# Side-chain changes in an antibody Fv modelled against a bacterial peptidoglycan recognition domain

The starting design was an antibody Fv positioned against a bacterial protein containing a peptidoglycan recognition protein family domain. All structures and binding changes described here were predicted by computation, and none was observed experimentally.

Target sequence: MRKINEIIVHCTATQDGKNIKVEDINRWHKERGWNMIGYHYVVYLDGSVHVGRSEEQIGAHCLKHNTNSIGVVYVGGLDTEGRPKDTRTEAQKKGLRQILTELKRKYPKATIHSHKDFAPKACPSFDATKEYKDIK

Starting design: VH: QVQLVQSGAEVKKPGASVKVSCKGSGYSSPQDETHWVRQAPGQRLEWIGEILTGATYAKYNQKFKGRVTLTVDISASTAYMELSSLRSEDTAVYYCAREAPSYDIGMGIWGQGTLVTVSS VL: DVVMTQSPLSLPVTPGEPASISCRSSQSVTNKDGALYLNWYLQKPGQSPQLLIYGADKRYSGVPDRFSGSGSGTDFTLKISRVEAEDVGVYYCMQLTHTPATFGQGTKVEIK

In silico complex, binder last:
């Protein structure tokens, strides 16, 4: 079992309401030269949580942070004009909190972060570090 | 491998517009940002703006706001920079740059540059 | 805008000798969570810039280990442990933490 110190929250950087699936992200990431989708969990617009890469595998989602982290992505993160926006549906907010709570229980020493804490990006288009500080 | 290929050199008169293209080979993910940078003769590199590959919204250096438009054609994997109301001081080499495919770096991979010459 | 100031602006070197280039920012380019968005580029004559160092101290893929970066806050350094003829060109630091992204003036490295 990998040592996990961080849980990092992402968005797909896609427009509000655009239906993105694990298969789409997997295709993008394979074209980037990776073996498969770099995130461990994907939260769909309906709030359902889908597995990307196995937790036992090192992810490909945050430069210099992949070795000891879990990557969780929600579908969205841009408004219809392509500007950064918190586009999480109410179902996605519940699904995100659910998977983050389960991961925090499994990895109680891990801290939850926004991707933008570590990269010059707006991702995940909200402050996940602050929002999920209460999860223990 | 990701490779950025820009359109060829242009000679323009003051008051005209120019549109420079930047095609990314082997890559079409909407998650990437494209940056535009220019270098006038004898001067430092100057950031113009950035746009997400899948978006119609861009961030601009205030110096160019109102004269520059960044766009992306996702189906062609091509980003465009259009600069209007050209002046002689806009003579420069214009570059596009993107994230390196394996890293979260920003401006890791650069196009070959497009010389735009503005002269009367 | 964050002003990036390089020193020296011209650096003649003897092959095989070390070289050091300084870059100072007018404000911190470390974000509140400690991440550094400071890159170093080499622009060889007639070429586009090429990335050498990202995140202040991390070598990009394919960059020789004679190149190293260091620094934090507002003060950054690029070092070349043994300069080779292929290292000539203009070196730029760049910050990406604050909008707009900004570059230093450049340091021209040439063989004397």
């Amino acid at each position: 079992m990998r040592k996990i110190n961080e849980i990092i929250v992402h968005c797909t950087a896609t427009q509000d309401g655009k239906n993105i699936k694990v298969e789409d992200i997997n295709r993008w990431h394979k074209e980037r030269g990776w073996n498969m989708i770099g995130y461990h969990y994907v939260v769909y617009l309906d709030g359902s949580v889908h597995v990307g890469r196995s937790e036992e595998q090192i992810g490909a989602h945050c430069l210099k942070h992949n070795t000891n982290s879990i990557g969780v992505v929600y579908v969205g993160g841009l408004d219809t004009e392509g500007r950064p926006k918190d586009t999480r549906t109410e179902a996605q907010k519940k699904g995100l909190r659910q998977i983050l709570t389960e991961l925090k229980r499994k990895y109680p020493k891990a801290t939850i972060h926004s991707h933008k804490d570590f990269a010059p990006k707006a991702c995940p288009s909200f402050d996940a570090t602050k929002e999920y500080k209460d999860i223990k | 491998q990701v490779q950025l290929v820009q359109s060829g050199a242009e000679v323009k008169k003051p008051g005209a517009s120019v549109k420079v293209s930047c095609k990314g080979s082997g890559y079409s993910s909407p998650q990437d940002e494209t940056h535009w940078v220019r270098q006038a003769p004898g001067q430092r590199l100057e950031w113009i703006g950035e746009i997400l590959t899948g978006a119609t919204y861009a961030k601009y250096n205030q110096k160019f706001k109102g004269r520059v438009t960044l766009t992306v054609d996702i189906s062609a994997s091509t980003a465009y920079m259009e600069l209007s109301s050209l002046r002689s001081e806009d003579t420069a080499v214009y570059y596009c740059a993107r994230e390196a495919p394996s890293y979260d770096i920003g401006m890791g991979i650069w196009g070959q540059g497009t010389l735009v010459t503005v002269s009367s | 805008d964050v002003v990036m100031t390089q020193s020296p602006l011209s650096l003649p070197v003897t092959p095989g000798e070390p070289a050091s280039i300084s870059c100072r920012s007018s404000q911190s380019v470390t974000n509140k969570d400690g991440a550094l968005y400071l890159n170093w580029y080499l622009q060889k004559p007639g070429q586009s810039p090429q990335l050498l160092i990202y995140g202040a101290d991390k070598r990009y893929s394919g960059v020789p280990d004679r190149f190293s970066g260091s620094g934090s806050g507002t003060d950054f350094t690029l070092k070349i442990s043994r300069v080779e003829a292929e290292d000539v060109g203009v070196y730029y630091c760049m910050q990406l933490t604050h909008t707009p992204a900004t570059f230093g003036q450049g340091t021209k490295v040439e063989i004397k």

Binder residues carry the prefix H: (heavy chain) or L: (light chain), and target residues have none. Numbering is sequential along each chain.

CDR-H1 lay against the target helix bearing W28, H29, E31 and R32, while CDR-H2 reached the loop from E81 to R83. CDR-H3 rested against L63 and formed salt bridges with R32 and K121, and CDR-L1 covered the stretch from D117 to P120. Each mutant was compared with its parent, the best design up to that point.

## H:Y57→G

Following H:Y57→G, the complex was predicted to be less stable. In the parent, this CDR-H2 tyrosine lay against target R83. Glycine removed the ring and may have loosened the loop, but the mutant could not be placed reliably on the target, so its contacts were unknown. The parent was kept.

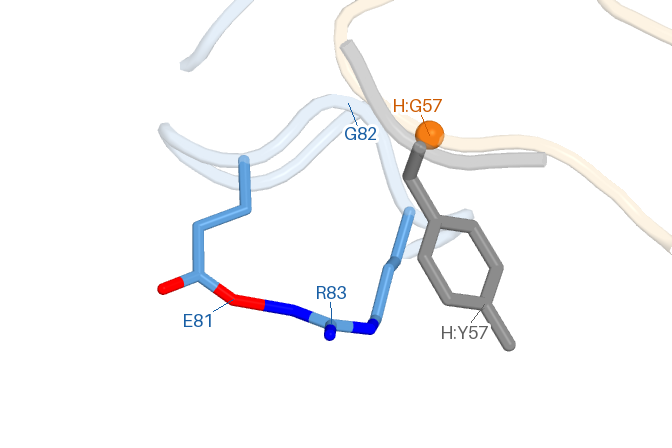
H:Y57→G laid onto the parent's pose, with the old side chain gray, the new residue orange and target E81, G82 and R83 blue. Only one of the repeated predictions is pictured each time, with dashes for its possible hydrogen bonds; only those that persist from model to model count as bonds in the text.

## H:D32→K

With H:D32→K, computed binding came out weaker than for the parent. The CDR-H1 aspartate had formed a salt bridge with target R32. No dependable pose emerged for the mutant, but lysine would be expected to replace that attraction with repulsion. The change was dropped.

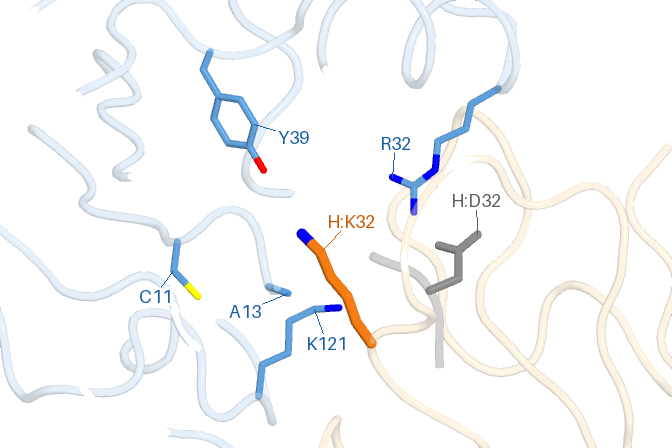
H:D32→K with target C11, A13, R32, Y39 and K121.

## L:D33→Y + L:Y37→L

The L:D33→Y + L:Y37→L mutant was predicted to bind the target far better. In CDR-L1, L:D33 had sat close to the similarly charged target D117. The neutral tyrosine instead settled against H113, D117 and F118, plausibly relieving repulsion while burying more surface.

L:L37 kept contact with P120 but gave up the old tyrosine's hydrogen bonds to the F118 and A119 backbone. Elsewhere, H:Y103 gained contacts with target H29 and R32. This mutant alone could not separate the two changes, and both entered the new parent.

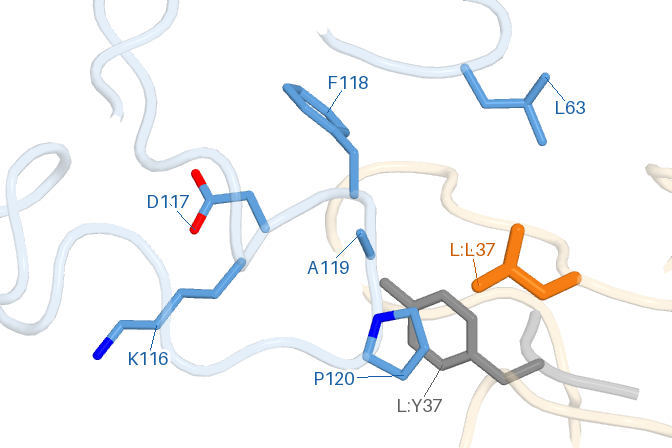
L:Y37→L with target L63 and the stretch from K116 to P120.

## H:S29→L

With H:S29→L, the modelled association with the target seemed to deteriorate. The CDR-H1 serine had touched W28, and leucine extended to target H29 and R32 as well. H:Y27 gained a hydrogen bond to W28, but H:Q31 lost its contact with W28 and H:Y103 its contact with R32. The larger, nonpolar side chain may have disturbed its neighbours, and it was not retained.

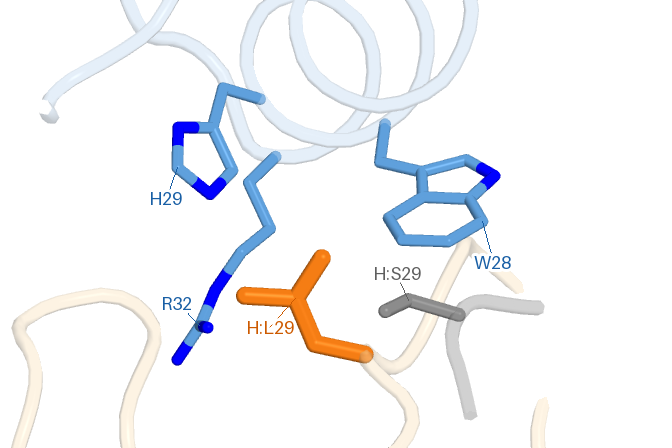
H:S29→L with target W28, H29 and R32.

## H:Y103→Q

H:Y103→Q gave a binder expected to be on par with the parent. The CDR-H3 tyrosine had hydrogen-bonded to target H29 and nestled among R32, W34 and H61. Glutamine kept only the W34 contact, and the salt bridge from H:E33 to K121 also disappeared. The contacts did not explain why these losses cost so little. The parent stayed as it was.

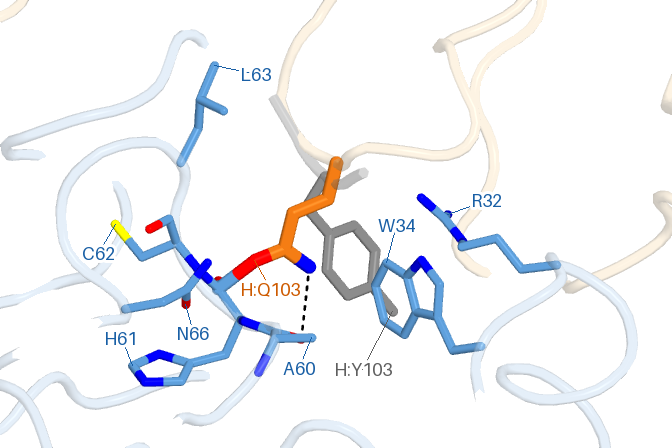
H:Y103→Q with target R32, W34, H61 and neighbouring loop residues.

## L:K58→D

L:K58→D, compared with the parent, was predicted to enhance affinity for the target. The CDR-L2 lysine had rested against target K64, bringing positive charges together, whereas aspartate formed a salt bridge with it. This charge match was the likely source of the gain, although H:E99 also exchanged its salt bridge to R32 for a backbone hydrogen bond. The change was carried forward.

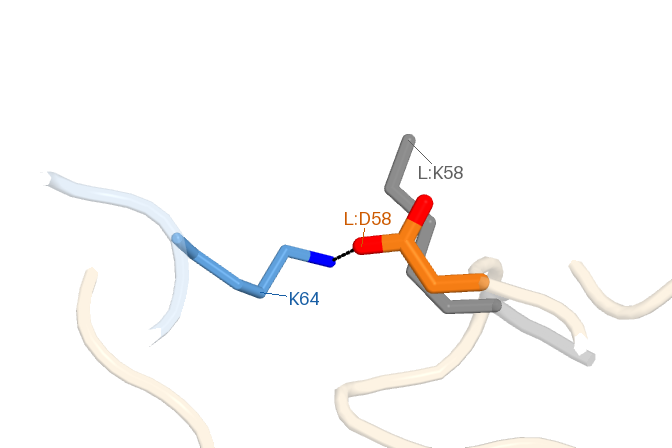
L:K58→D with target K64.

## H:S29→F + H:I105→V

Following H:S29→F + H:I105→V, the modelled complex was less stable. Phenylalanine met W28, as serine had, without finding another partner. In CDR-H3, the shorter valine only grazed target L63, where isoleucine had fitted closely. H:E99 also lost its backbone hydrogen bond to R32. Either the added bulk or the thinner hydrophobic contact could have been responsible, and neither change was kept.

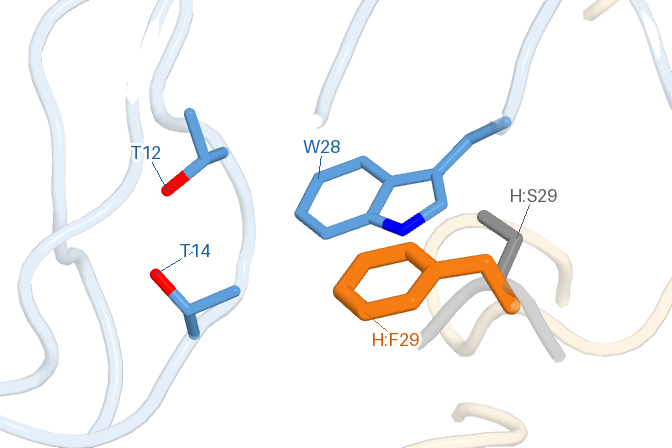
H:S29→F with target T12, T14 and W28.

## H:T56→Y

With H:T56→Y, predicted binding came out about equal to that of the parent. The CDR-H2 threonine had hydrogen-bonded to the backbone of target E81, while tyrosine merely brushed Q15. H:E99 regained its salt bridge to R32. The E81 bond therefore either mattered little or was compensated for, and threonine remained.

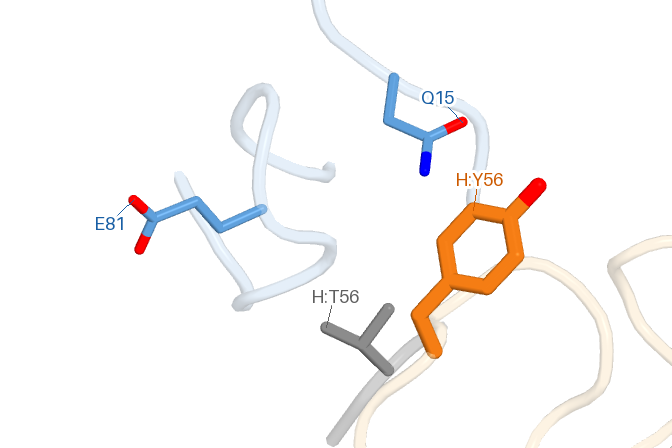
H:T56→Y with target Q15 and E81.

## H:T56→S + H:S102→Y

The H:T56→S + H:S102→Y mutant was expected to bind about as well as the parent. Serine preserved the hydroxyl group and the bond to the E81 backbone. In CDR-H3, H:S102 had only skimmed R32, W34 and L63, and tyrosine made firmer contact with L63. H:Y57 also reached P84. The added packing brought no evident net benefit, and the pair was not adopted.

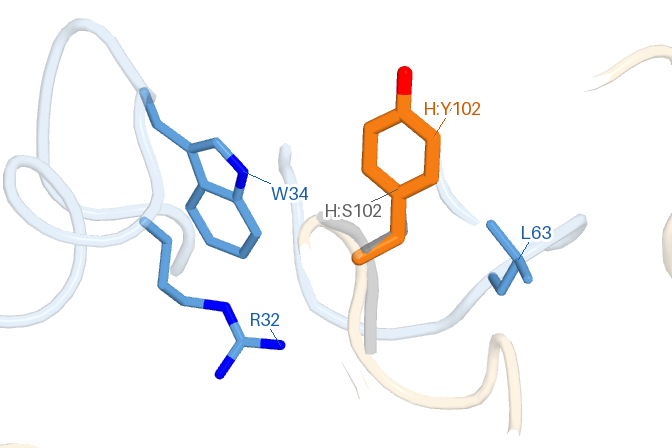
H:S102→Y with target R32, W34 and L63.

## L:L37→Y

With L:L37→Y, the computed association with the target seemed to hold. Leucine had contacted only P120, whereas the restored tyrosine also lay against F118 and A119 and hydrogen-bonded to the F118 backbone. Since the two residues performed alike in this background, the earlier large gain in CDR-L1 probably came mainly from L:D33→Y. The parent retained leucine.

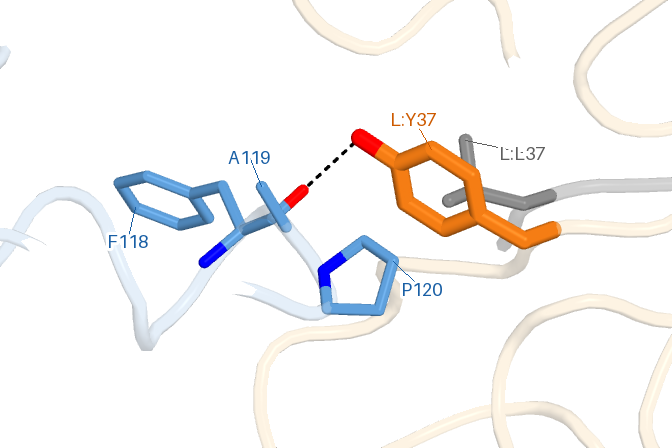
L:L37→Y with target F118, A119 and P120.

## H:Y57→N + H:Y103→G

H:Y57→N + H:Y103→G gave a binder predicted to be poorer than the parent. H:Y57 made only marginal contact with G82 in this parent's model, and asparagine lay against R83. Glycine gave up the contacts of H:Y103 with target H29, R32, W34 and H61, while H:E99 and H:P101 lost backbone hydrogen bonds to R32. A looser CDR-H3 was a plausible cause, but H:Y57→N could also have contributed. Both changes were discarded.

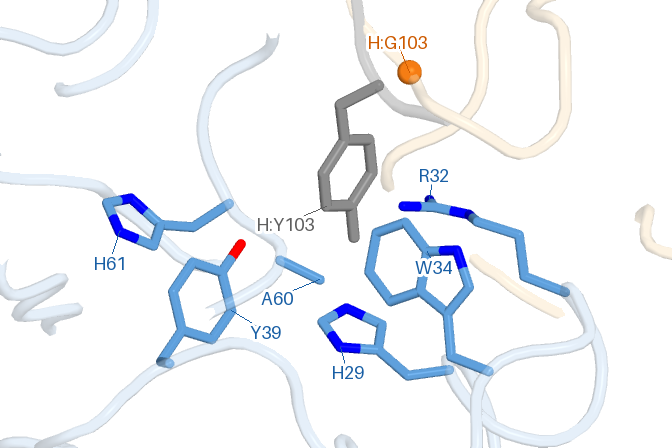
H:Y103→G with target H29, R32, W34, Y39, A60 and H61.

## H:S29→D

H:S29→D, compared with the parent, was predicted to raise affinity for the target. Aspartate kept the serine's contact with W28 and added a salt bridge to R32. Nearby, H:P30 and H:Q31 gained contact with A13, and H:Q31 left W28 and moved its hydrogen bond from the backbone of T12 to that of C11.

Leucine had also reached R32 from this position yet fared worse, which suggested that the negative charge mattered more than the added contact. This mutant became the parent.

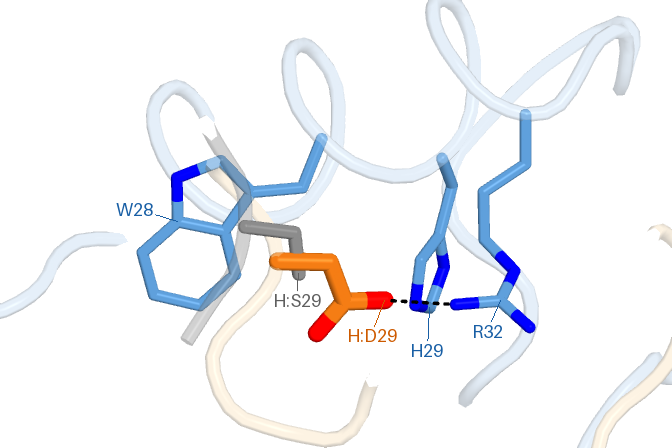
H:S29→D with target W28, H29 and R32.

## H:D29→S + H:Y103→G

Following H:D29→S + H:Y103→G, the complex was computed to be less stable. Serine lost the salt bridge to R32 and the contact with W28. Glycine left only glancing contacts with R32 and L63 where the tyrosine had engaged target H29, R32, W34 and H61. Because H:D29→S alone would have restored the previous, lower-ranked parent, any separate cost of glycine remained uncertain. The parent was kept.

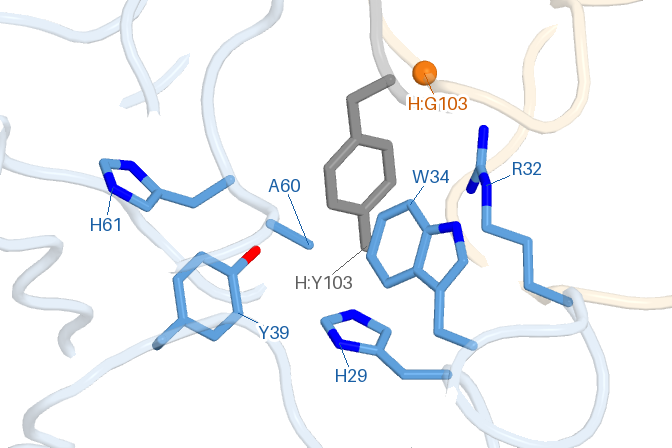
H:Y103→G shown among target H29, R32, W34, Y39, A60 and H61.

## H:Y103→H

With H:Y103→H, modelled binding came out about level with the parent. Histidine lost the tyrosine's contacts with target H29 and R32 but stayed against W34 and H61. It also hydrogen-bonded to N66 and to the backbone of H61 and C62. Tyrosine, glutamine and histidine all reached W34, suggesting that several sizeable polar side chains could serve here. Tyrosine was retained.

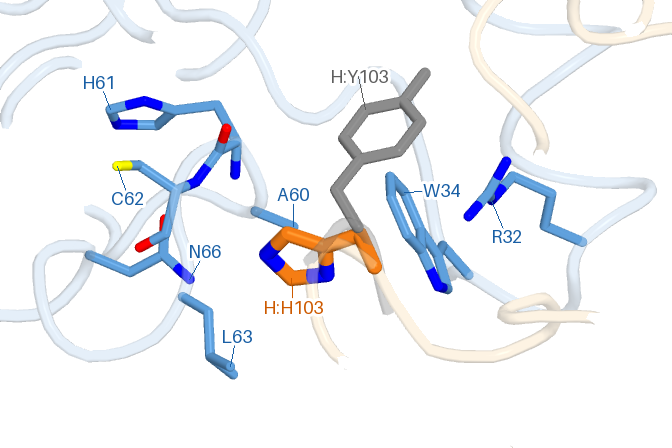
H:Y103→H with target R32, W34, A60 to L63, and N66.

## H:D29→S + L:N31→S

The H:D29→S + L:N31→S mutant was predicted to bind the target worse. H:S29 still touched W28 but could not form the salt bridge to R32. In CDR-L1, L:N31 had hydrogen-bonded to the backbone of D117, which the shorter serine scarcely reached. The heavy-chain reversion could have explained the decline by itself, so the value of the asparagine was unresolved. Neither change was kept.

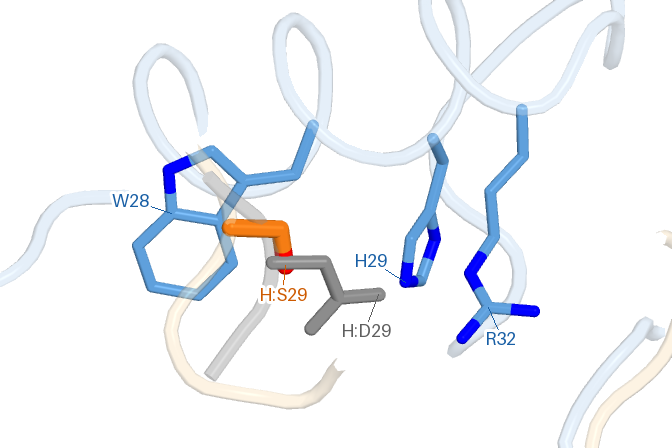
H:D29→S with target W28, H29 and R32.

## H:S102→R

With H:S102→R, the predicted association with the target seemed to weaken. Serine had lain at the fringe of R32, W34 and L63, and arginine made similarly faint contact with R32, G33 and W34. H:E99 traded its backbone hydrogen bond to R32 for a salt bridge. These contacts offered no clear explanation, though a positive charge near R32 may have been unfavourable where neutral tyrosine had appeared tolerable. Serine stayed.

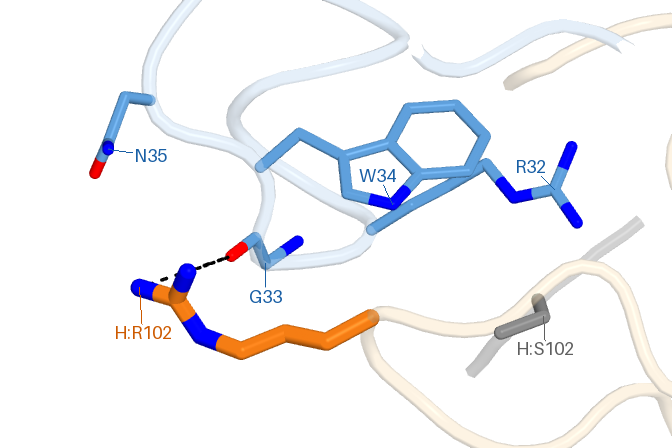
H:S102→R with the parent laid onto the mutant's pose, showing target R32, G33, W34 and N35.

## H:Q31→I

H:Q31→I gave a binder expected to be poorer than the parent. The CDR-H1 glutamine had hydrogen-bonded to the backbone of target C11 and leaned against A13. Isoleucine contacted A13, K121 and C123, but its side chain could form no hydrogen bond. The nonpolar contacts apparently did not make up for the lost amide, and the change was dropped.

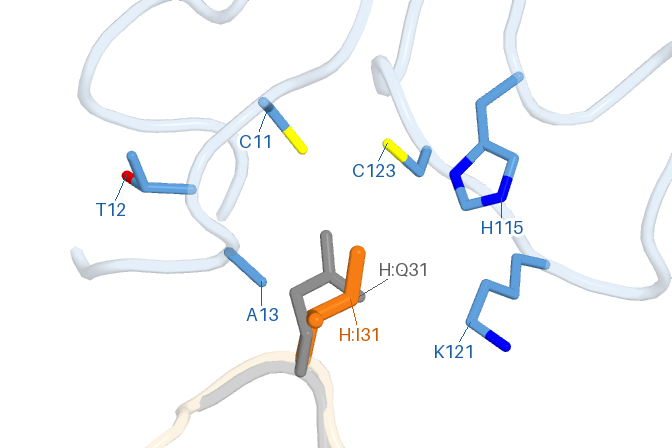
H:Q31→I with target C11, T12, A13, H115, K121 and C123.

## H:S29→D + L:D33→Y + L:Y37→L + L:K58→D

The best design overall combined these four changes. It was predicted to bind far better than the starting design, and its interface was modelled with confidence.

Final design: VH: QVQLVQSGAEVKKPGASVKVSCKGSGYSDPQDETHWVRQAPGQRLEWIGEILTGATYAKYNQKFKGRVTLTVDISASTAYMELSSLRSEDTAVYYCAREAPSYDIGMGIWGQGTLVTVSS VL: DVVMTQSPLSLPVTPGEPASISCRSSQSVTNKYGALLLNWYLQKPGQSPQLLIYGADDRYSGVPDRFSGSGSGTDFTLKISRVEAEDVGVYYCMQLTHTPATFGQGTKVEIK

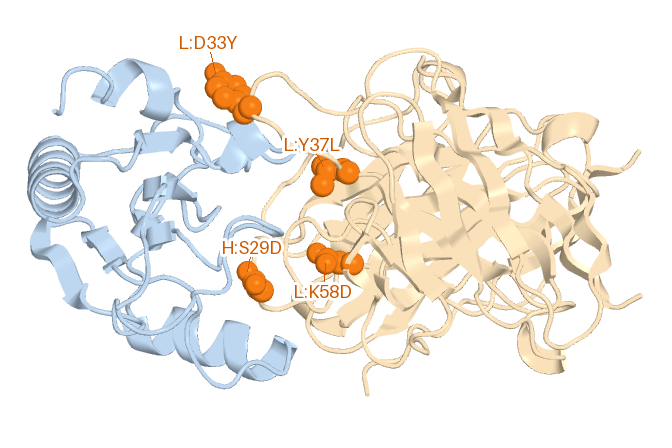
The whole final complex, with the target pale blue, the binder pale orange and the side chains that differ from the start as orange spheres.

## What the predictions favoured

Above all, the predictions favoured side chains suited to the target's local charge. Aspartates at H:29 and H:32 paired with R32, and aspartate at L:58 paired with K64. H:E33, H:E99 and H:D104 likewise engaged K121, although they were never varied. Beside the acidic D117 and the rings of target H113 and F118, the evidence pointed to a neutral aromatic residue at L:33.

Glutamine, able to bond to the target backbone, was preferred to isoleucine at H:31, and tyrosine to glycine at H:57. Other positions were more permissive: H:103 accepted tyrosine, glutamine or histidine, L:37 leucine or tyrosine, and H:56 threonine, serine or tyrosine.

The predictions argued against positive charge near R32 or K64, negative charge beside D117, and nonpolar bulk at H:29. Glycine at H:103, valine at H:105 and serine at L:31 appeared only in poorer double mutants, so the case against them was less certain. More contact did not by itself improve predicted binding, and every gain coincided with a new salt bridge or the removal of a like-charge pair.